A binder for the D2-like protein of Diorhabda faces a chemically mixed site, in which aromatic and aliphatic side chains lie among acidic and basic ones across helices, strands and loops. It has to cover the nonpolar surface without leaving charged groups cut off from both water and a partner. The binder here is a 126-residue nanobody, whose three variable loops are called CDR1, CDR2 and CDR3. All structures and effects on binding come from a structure prediction model's assessment of the interface, and none is measured.

Target sequence, possibly a single domain of the protein: MFLKTLAFGCYKAIIFLSRHVSWSEKGLVPDILEKPPPNVLKVKYPRATVKDGAIIPARYTKLAPKVIWDVDKKGTHYSLVMTDIDAPSRQKPFLREWHHWLVVNIPDNHFEKGDTLTEYIGAGPPKGTGLHRFVFLLLKQPNSISFPSYRISKTHYKGRPKFQTQTFIKKHNMEIYAGTFFEAEYDEFVDEVHKQIRLAEYLDLTKSQTF

Starting nanobody: QVQLQESGGGLVQAGGSLRLSCAASGGDVFPFLLAWFRQAPGKAREFAAGIWVFGGTVDYEDSVKGRFTISRDNAKNTMYLQMNSLKPEDTAVYYCAARVFEDGPGPILSTEEAYWGKGTQVTVSS

Folding the sequences together gives this model.
């Protein structure tokens, strides 16, 4: 009993230190977080599994991934946010954070029952901007929360740039429960995503005009 | 409050050139989309050209592609439309439009306001 408890504590410390090295080497600590998320978030695309700092082809992120975690305690609600912290580039990230996905009020680990406030868009690093860091954070909510009815569709750019994850956490009294990240750079999939967003924005401007 | 001001319109003969300017002023202006629209007499306002700040991608309506060039000068906070080989069909009021980032009520409700200039007349004579 006592030896098992001690060995378990050492194992947790080794895992924590390994994650701190990965998140520090890629500059997420202290850039966006003071410390790595306490738990690993399992994120699986059909052709790739996200591990801290893995490089994943943007084309493998076309569809939303499966997201898996262990519930802290029964009856807990969670929020998931996915952001690009290097938008439009790591050197000049003036659109940080560009949020790709926001799902709130997820009861326990029943992701499908969550409320999608921002529909998923895959990784879209612009040509010539190098690797971008895409961060998944799972946030533990204090309770179910009433959010405004505003929603961002999968073809819409409006509302995605300059998302302030820490302000969102603080405003809703959430805590970071789990997370992971990957890196991706431009490939041909990005051109199709960007074209759809541009066409939607021009259409929105056309519809907003008074003649 | 963001304001857009077009200039450079006027009367020009067919085959000639004009350069339109769109200057942005007022408050902290951080555009992510800049565009030119035009409205010929008796017609709806239509998209002509656009430029995306991130990546610098440009888009043109088919009828102006190869003749018009959109560009931007970040230092002057000004967008340009170089119009070459002008035709009588290019006669229109030209409007600049921008979507800019402004402070919103919170992170998820950040607003991207759409702003329009008052327009500048371009008349192409035969």
């Amino acid at each position: 009993m006592f030896l098992k408890t001690l060995a378990f504590g050492c194992y947790k410390a080794i895992i924590f230190l390994s994650r701190h090295v990965s998140w520090s080497e890629k500059g997420l600590v202290p850039d966006i977080l003071e410390k790595p998320p306490p738990n690993v978030l399992k994120v699986k695309y059909p052709r790739a599994t996200v591990k801290d700092g893995a490089i994943i082809p943007a084309r493998y992120t076309k569809l939303a991934p499966k997201v898996i975690w262990d519930v802290d305690k029964k009856g807990t609600h969670y929020s998931l946010v996915m952001t690009d912290i290097d938008a439009p580039s790591r050197q000049k990230p003036f659109l940080r954070e560009w949020h790709h996905w926001l799902v709130v009020n997820i009861p326990d680990n029943h992701f499908e029952k969550g409320d999608t406030l921002t529909e998923y868009i895959g990784a879209g690093p612009p040509k010539g901007t190098g690797l971008h860091r895409f961060v998944f954070l799972l946030l533990k909510q204090p309770n179910s929360i009433s959010f405004p009815s505003y929603r961002i569709s999968k073809t819409h750019y409006k509302g995605r740039p300059k998302f302030q994850t820490q302000t969102f956490i603080k405003k809703h009294n959430m805590e970071i429960y789990a997370g992971t990240f990957f890196e991706a750079e431009y490939d041909e999939f990005v051109d199709e995503v960007h074209k759809q967003i541009r066409l939607a924005e021009y259409l929105d401007l056309t519809k907003s005009q008074t003649f | 409050q963001v304001q857009l001001q077009e200039s450079g319109g006027g009367l020009v003969q067919a085959g000639g050139s004009l350069r339109l300017s769109c200057a942005a002023s007022g408050g902290d202006v951080f555009p992510f989309l800049l565009a030119w629209f035009r409205q010929a007499p008796g017609k709806a306002r239509e998209f002509a050209a656009g430029i995306w700040v991130f990546g610098g991608t440009v888009d043109y309506e088919d009828s102006v592609k190869g003749r018009f060039t959109i560009s931007r000068d970040n230092a002057k906070n000004t967008m340009y439309l170089q119009m070459n080989s002008l035709k009588p069909e290019d006669t229109a009021v030209y409007y600049c439009a921008a979507r800019v980032f402004e402070d919103g009520p919170g992170p998820i409700l950040s607003t991207e306001e759409a702003y329009w200039g008052k327009g500048t007349q371009v008349t192409v004579s035969s």

Residues are numbered sequentially along each chain, without an antibody numbering scheme. Each round edits the best design so far and is compared with it.

## Round 1: L33I and G50K

For the variant carrying L33I and G50K, the predicted verdict is impaired binding. In the starting binder, Leu33 of CDR1 rests against the target's helical Glu201 and Tyr202, and Gly50 of CDR2 grazes the same tyrosine. The variant cannot be placed reliably on the target, so its contacts are unknown. A long, charged lysine may not fit where glycine sat, but isoleucine's different branching could also contribute. The starting design stays.

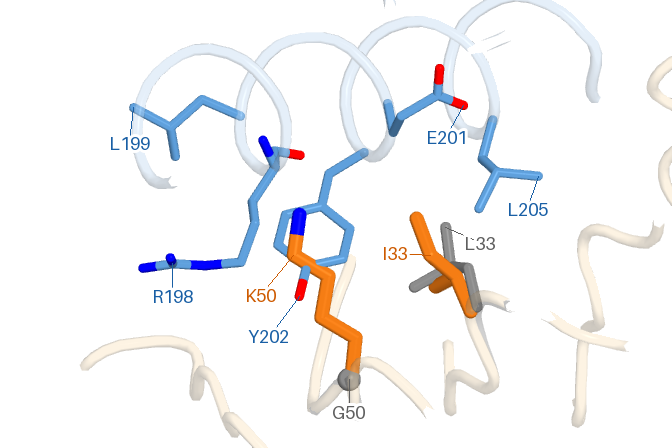
L33I and G50K, with the variant laid onto the earlier pose near target Arg198, Glu201, Tyr202 and Leu205; old side chains are gray, new ones orange and target residues blue. Dashes in these pictures mark polar contacts in a single prediction; the description keeps to bonds found in a majority of the models.

## Round 2: P107R

With P107R, predicted binding is up by a large margin. Pro107 in CDR3 lies against the target's Gln164, Thr167 and Phe168, whereas Arg107 makes only a backbone hydrogen bond to Gln164. The neighboring binder residue, Ile108, leaves target Leu102, reaches Thr167 and pairs its own backbone with that of Gln164. Binder Phe101 exchanges target Lys162 for Tyr157.

Proline restricts the backbone and lacks an amide hydrogen, so the gain plausibly comes from letting the loop settle differently, more than from arginine's charge. P107R is carried forward.

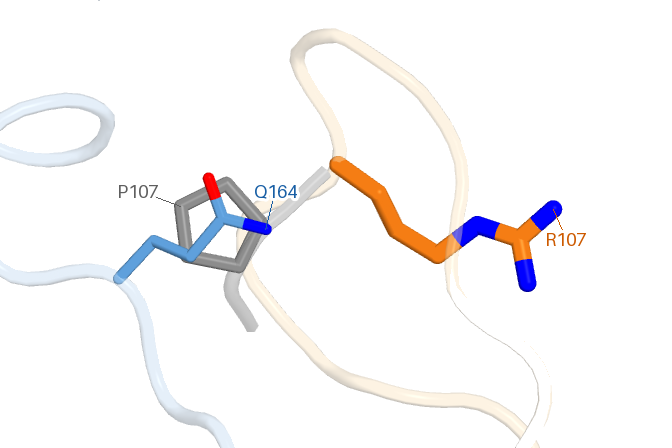
P107R beside target Gln164, with the old binder laid onto the new pose.

## Round 3: I108G

Introduced into the binder, I108G compromises the predicted affinity. Ile108 now sits against the target's Phe163, Thr167, Phe168 and Lys171, with its backbone bonded to Gln164. Gly108 holds none of these contacts, and a salt bridge from binder Asp103 to target Lys162 also disappears. Glycine can form the same backbone bond in principle, which suggests that a side chain is needed to keep the loop seated. The edit is dropped.

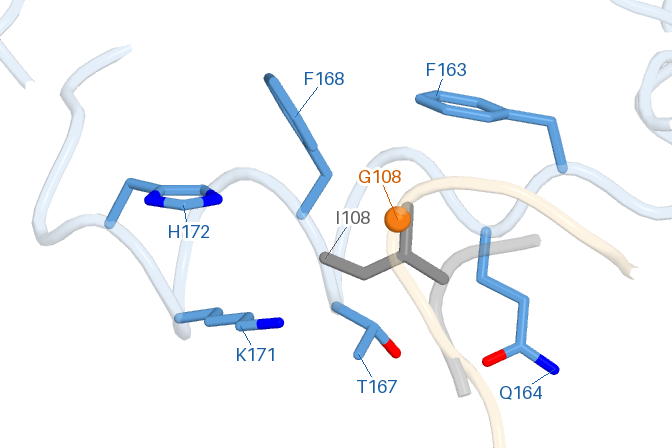
I108G with target Phe163, Gln164, Thr167, Phe168 and Lys171.

## Round 4: F30L, L33I and I108A

The combination of F30L, L33I and I108A falls in the class of reduced predicted affinity. In CDR1, Leu30 meets target Phe94 more fully than Phe30 did, and Ile33 keeps Tyr202 while adding Glu201. Ala108, like glycine before it, has no lasting contact with the target. That loss is the likeliest cause, although the three edits are not separated. None is kept.

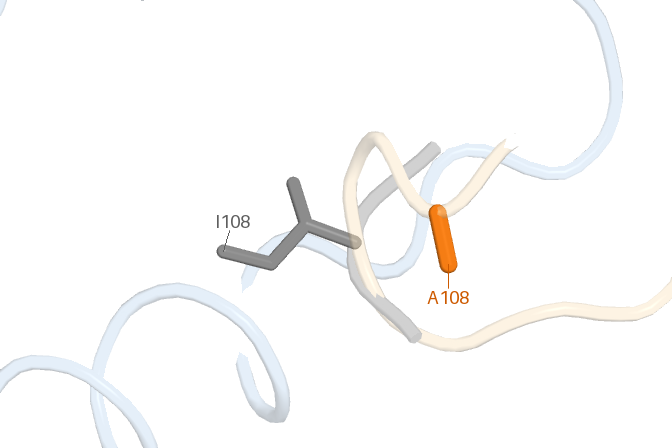
I108A, with the old binder laid onto the new pose and no target residue near enough to be drawn.

## Round 5: L33G

Against the best design so far, L33G ranks far lower for predicted binding. The binder's Leu33 covers part of target Tyr202, and with glycine there the model finds no dependable arrangement of the complex. Removing the side chain probably leaves a gap beside the aromatic ring and may loosen CDR1. Leucine is retained.

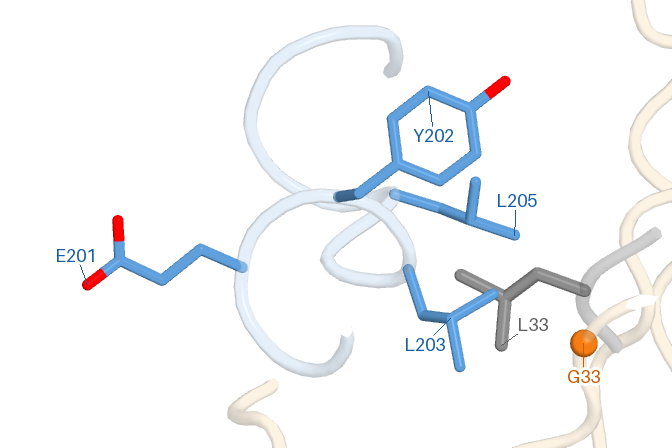
L33G near target Glu201, Tyr202 and Leu205.

## Round 6: A97E

The model indicates that A97E greatly weakens the interface. Ala97, at the base of the binder's CDR3, touches target Leu205, and the glutamate variant has no trustworthy pose. A larger, charged side chain would likely crowd this nonpolar contact and give up water without gaining a partner. Alanine stays.

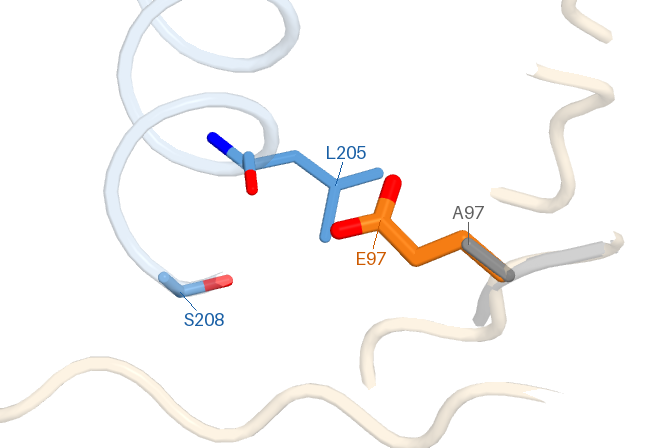
A97E near target Leu205 and Ser208, with the variant laid onto the earlier pose.

## Round 7: E112S

The predicted verdict on E112S is an improved binder. Glu112 in CDR3 lies along the target's Lys158 but also comes close to Glu201, a like charge. Ser112 only brushes the lysine, and binder Leu33 gains contact with target Leu205. Relief of the repulsion between the two acids appears to outweigh the reduced contact with Lys158. E112S joins the best design so far.

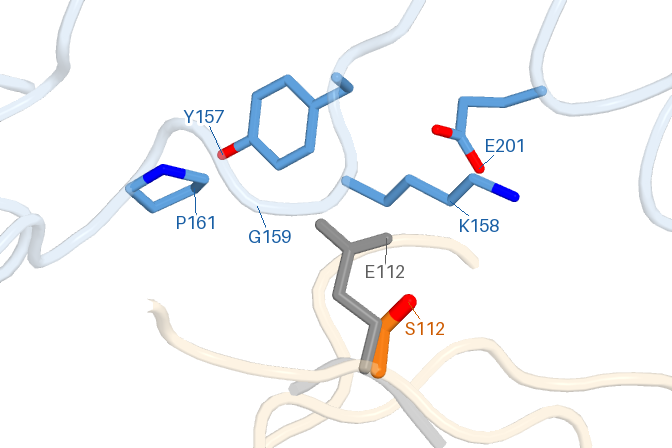
E112S with target Tyr157, Lys158 and Glu201.

## Round 8: G50L

For G50L, predicted binding is sharply down. The binder's Gly50 lies at the edge of target Tyr202, and the leucine variant cannot be docked with confidence. Both lysine, in round 1, and nonpolar leucine at this position accompany the loss of a clear pose, so lack of room is a more economical explanation than charge. Glycine is kept.

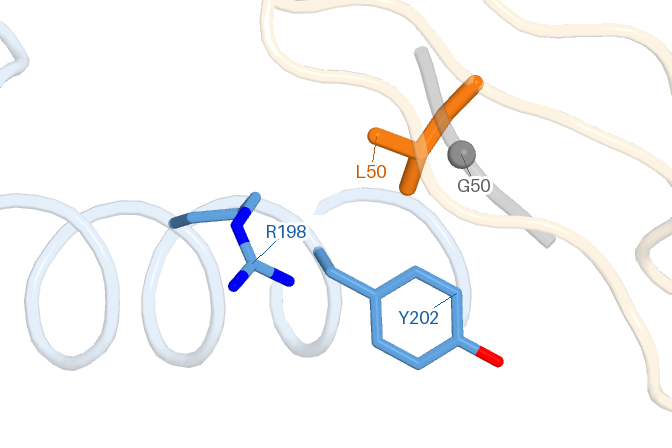
G50L near target Arg198 and Tyr202.

## Round 9: I108Y and L109W

Introduced together, I108Y and L109W improve the predicted affinity. Tyr108 preserves isoleucine's contacts and its backbone bond to target Gln164, and extends to His172, with which it forms a hydrogen bond. Leu109 touches the target's Tyr150 and Phe163, while Trp109 also reaches His99, Leu102, Leu117 and Ile152. Binder Pro105 now meets Tyr150 and Phe101 regains Lys162, although the Asp103 salt bridge and the contact of Phe30 with target Phe94 are lost.

The larger rings seem to fill a mostly nonpolar surface that the aliphatic residues covered only partly. Their separate shares are unknown, and both are carried forward.

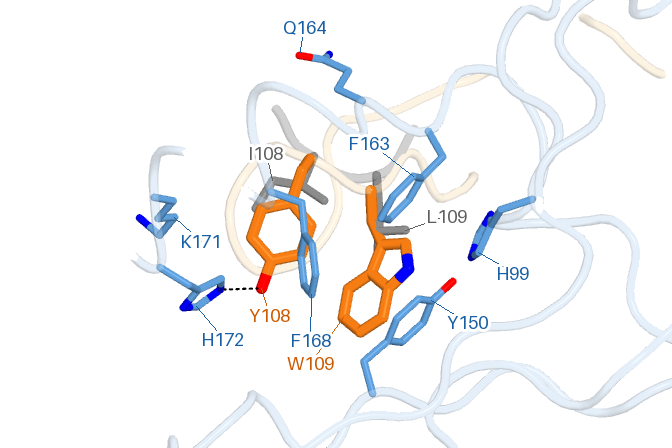
I108Y and L109W among target His99, Tyr150, Phe163, Gln164, Phe168 and His172.

## Round 10: D59E

D59E places the binder in the class of compromised predicted affinity. Asp59 in CDR2 forms a salt bridge with target Arg198 and a hydrogen bond with Tyr202. Glu59 keeps the bridge but loses the hydrogen bond. Binder Trp52 also loses its bond to Tyr202, and Arg99 its salt bridge to target Asp204, while CDR1 gains contacts with Phe94 and Glu201. Since the charge is unchanged, the extra methylene probably upsets a closely spaced polar network. Aspartate remains.

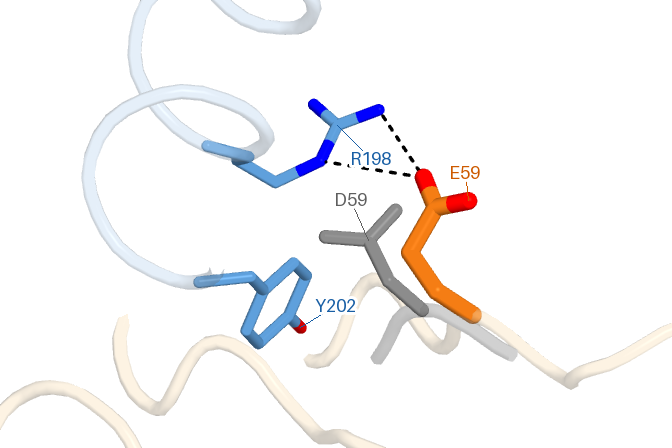
D59E with target Arg198 and Tyr202.

## Round 11: F32T, A98M and F101Q

Compared with the best design so far, the variant with F32T, A98M and F101Q ranks lower for predicted binding. Thr32 still touches target Tyr157, as Phe32 did, and position 98 has no persistent target contact as either alanine or methionine. In CDR3, Phe101 spans the target's Leu95, Pro161 and Lys162, but Gln101 retains only Pro161. Reduced nonpolar coverage is a reasonable explanation, though it cannot be assigned to one edit. All three are discarded.

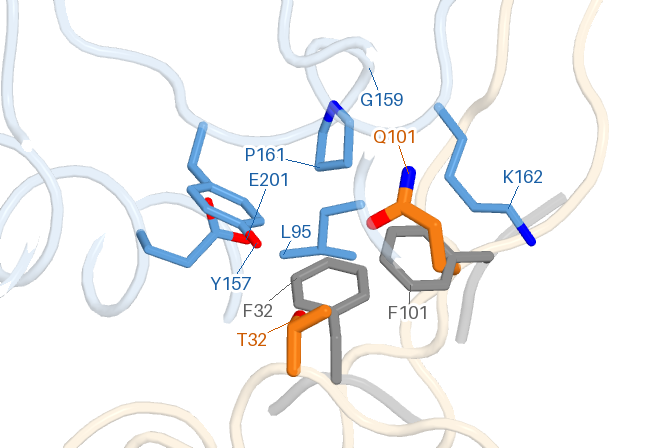
F101Q and F32T near target Leu95, Tyr157, Pro161 and Lys162.

## Round 12: S110A

According to the model, S110A leaves the strength of the interface about the same. Ser110 in CDR3 hydrogen-bonds to the backbone of target Pro161, whereas Ala110 rests against Lys162. The hydroxyl's bond may be worth little more than the bonds to water it replaces. The best design so far is unchanged.

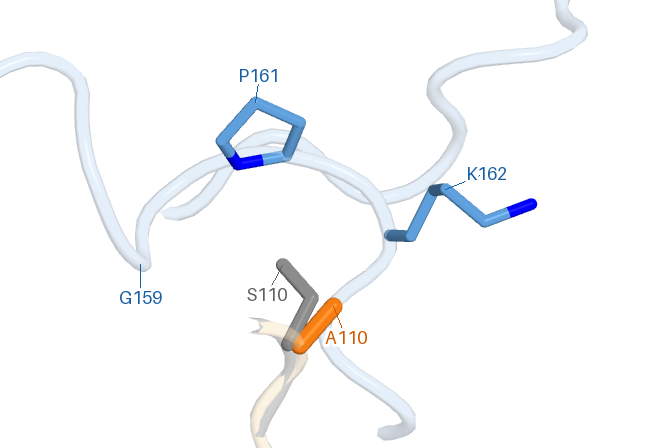
S110A beside target Pro161 and Lys162.

## Round 13: F54I, S110A and A114D

For F54I, S110A and A114D together, the predicted verdict is improved binding. Ile54 in CDR2 keeps phenylalanine's contacts with target Phe94 and Leu95 and adds Pro88. Ala110 makes the same exchange as in round 12. In CDR3, Ala114 only skims the target's Leu205 and Ser208, while Asp114 lies against both and hydrogen-bonds to the serine. Binder Arg99, Ser112 and Trp116 also come to rest on target Glu201, Lys158 and Thr206, respectively.

Because S110A is neutral alone, the gain probably comes from the fit of Ile54, the new bond from Asp114, or both. All three edits are carried forward.

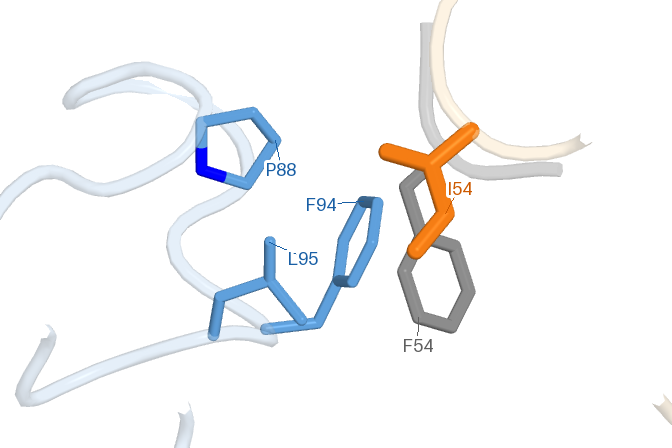
F54I with target Pro88, Phe94 and Leu95.

## Round 14: G106E and W109G

With G106E and W109G, predicted binding is down. Gly106 in CDR3 is in marginal contact with target Thr167 and Lys171, and Glu106 finds no stable partner. Gly109 gives up tryptophan's hold on Leu102, Leu117, Tyr150 and Ile152 and merely skirts the target loop from Gly159 to Phe163. Binder Ala110 gains backbone bonds to Gly159 and Pro161, but Pro105 leaves Tyr150. The new bonds apparently cannot make up for the missing ring, though Glu106 may share the cost. Neither edit is kept.

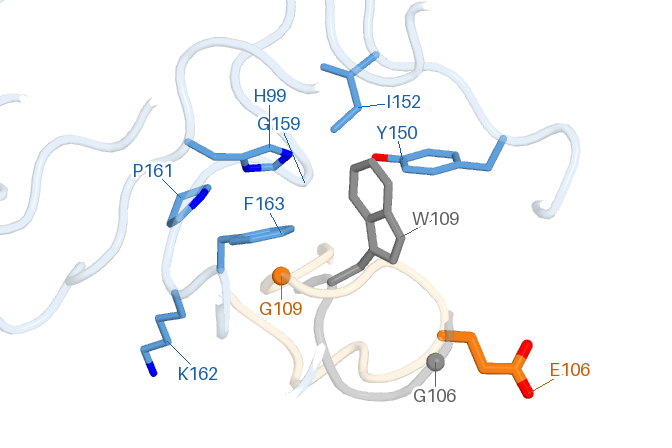
W109G and G106E near target His99, Tyr150, Ile152, Pro161 and Phe163.

## Round 15: F32A, Y108V and S112Q

Introduced as a set, F32A, Y108V and S112Q compromise the predicted affinity. Ala32 loses the contact that Phe32 makes with target Tyr157, although binder Phe101 picks up that residue. Val108 keeps the backbone bond to Gln164 and still touches Phe163, Thr167 and Phe168, but no longer reaches Lys171 or His172. Gln112 contacts target Lys158 as serine did. The two lost aromatic rings are the probable cause, in unknown proportion, and the set is dropped.

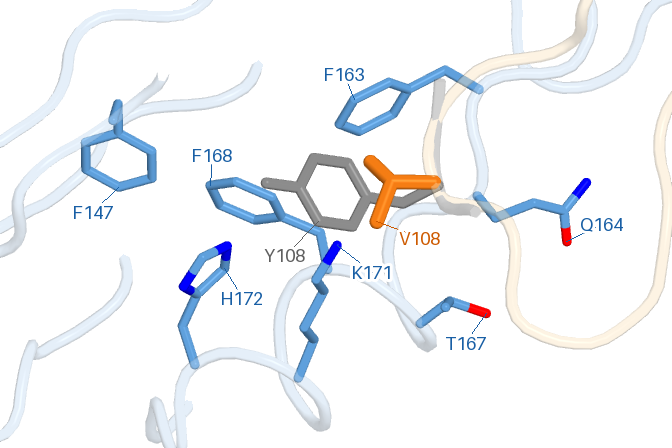
Y108V with target Phe163, Gln164, Thr167, Phe168, Lys171 and His172.

## The resulting design

The overall best is the design from round 13, which carries F54I, P107R, I108Y, L109W, S110A, E112S and A114D. Its modelled interface is confident, and its predicted binding is far better than that of the starting nanobody.

Final sequence: QVQLQESGGGLVQAGGSLRLSCAASGGDVFPFLLAWFRQAPGKAREFAAGIWVIGGTVDYEDSVKGRFTISRDNAKNTMYLQMNSLKPEDTAVYYCAARVFEDGPGRYWATSEDYWGKGTQVTVSS

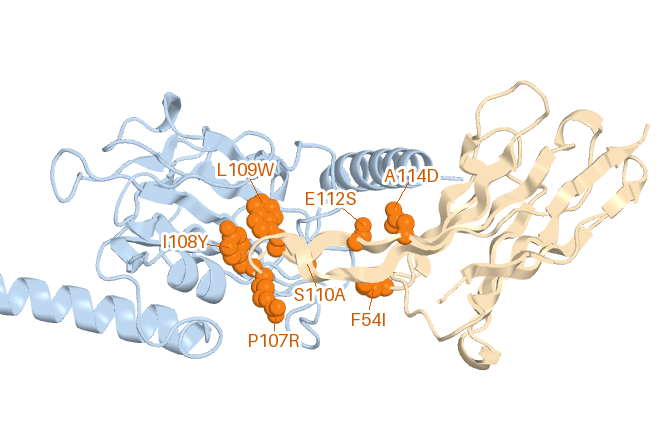
The final complex, with the target in pale blue, the binder in pale orange and the side chains that differ from the start as orange spheres.

## What the target asks of a binder

The predictions favor a CDR3 without proline at 107, whose backbone pairs with target Gln164 and which presents large rings at 108 and 109. Tyrosine at 108 reaches from Phe163 to His172, and tryptophan at 109 covers the patch around Leu102, Leu117 and Tyr150. Designs that shrink either ring fare worse. Phenylalanines at binder positions 32 and 101, facing Tyr157 and Leu95, also appear worth keeping, though they are only changed alongside other edits.

Along the target helix bearing Tyr202 and Leu205, the predictions favor exact size: leucine at binder position 33, glycine at 50, alanine at 97, and the short aspartate at 59 to engage both Arg198 and Tyr202. A small neutral residue is preferred to glutamate at 112, near target Glu201. Ile54 and Asp114 are favored as part of a group, and position 110 accepts serine or alanine. The changes with the largest predicted penalties, and so the ones most to avoid, are removing the side chain at 33, adding bulk at 50 and placing glutamate at 97.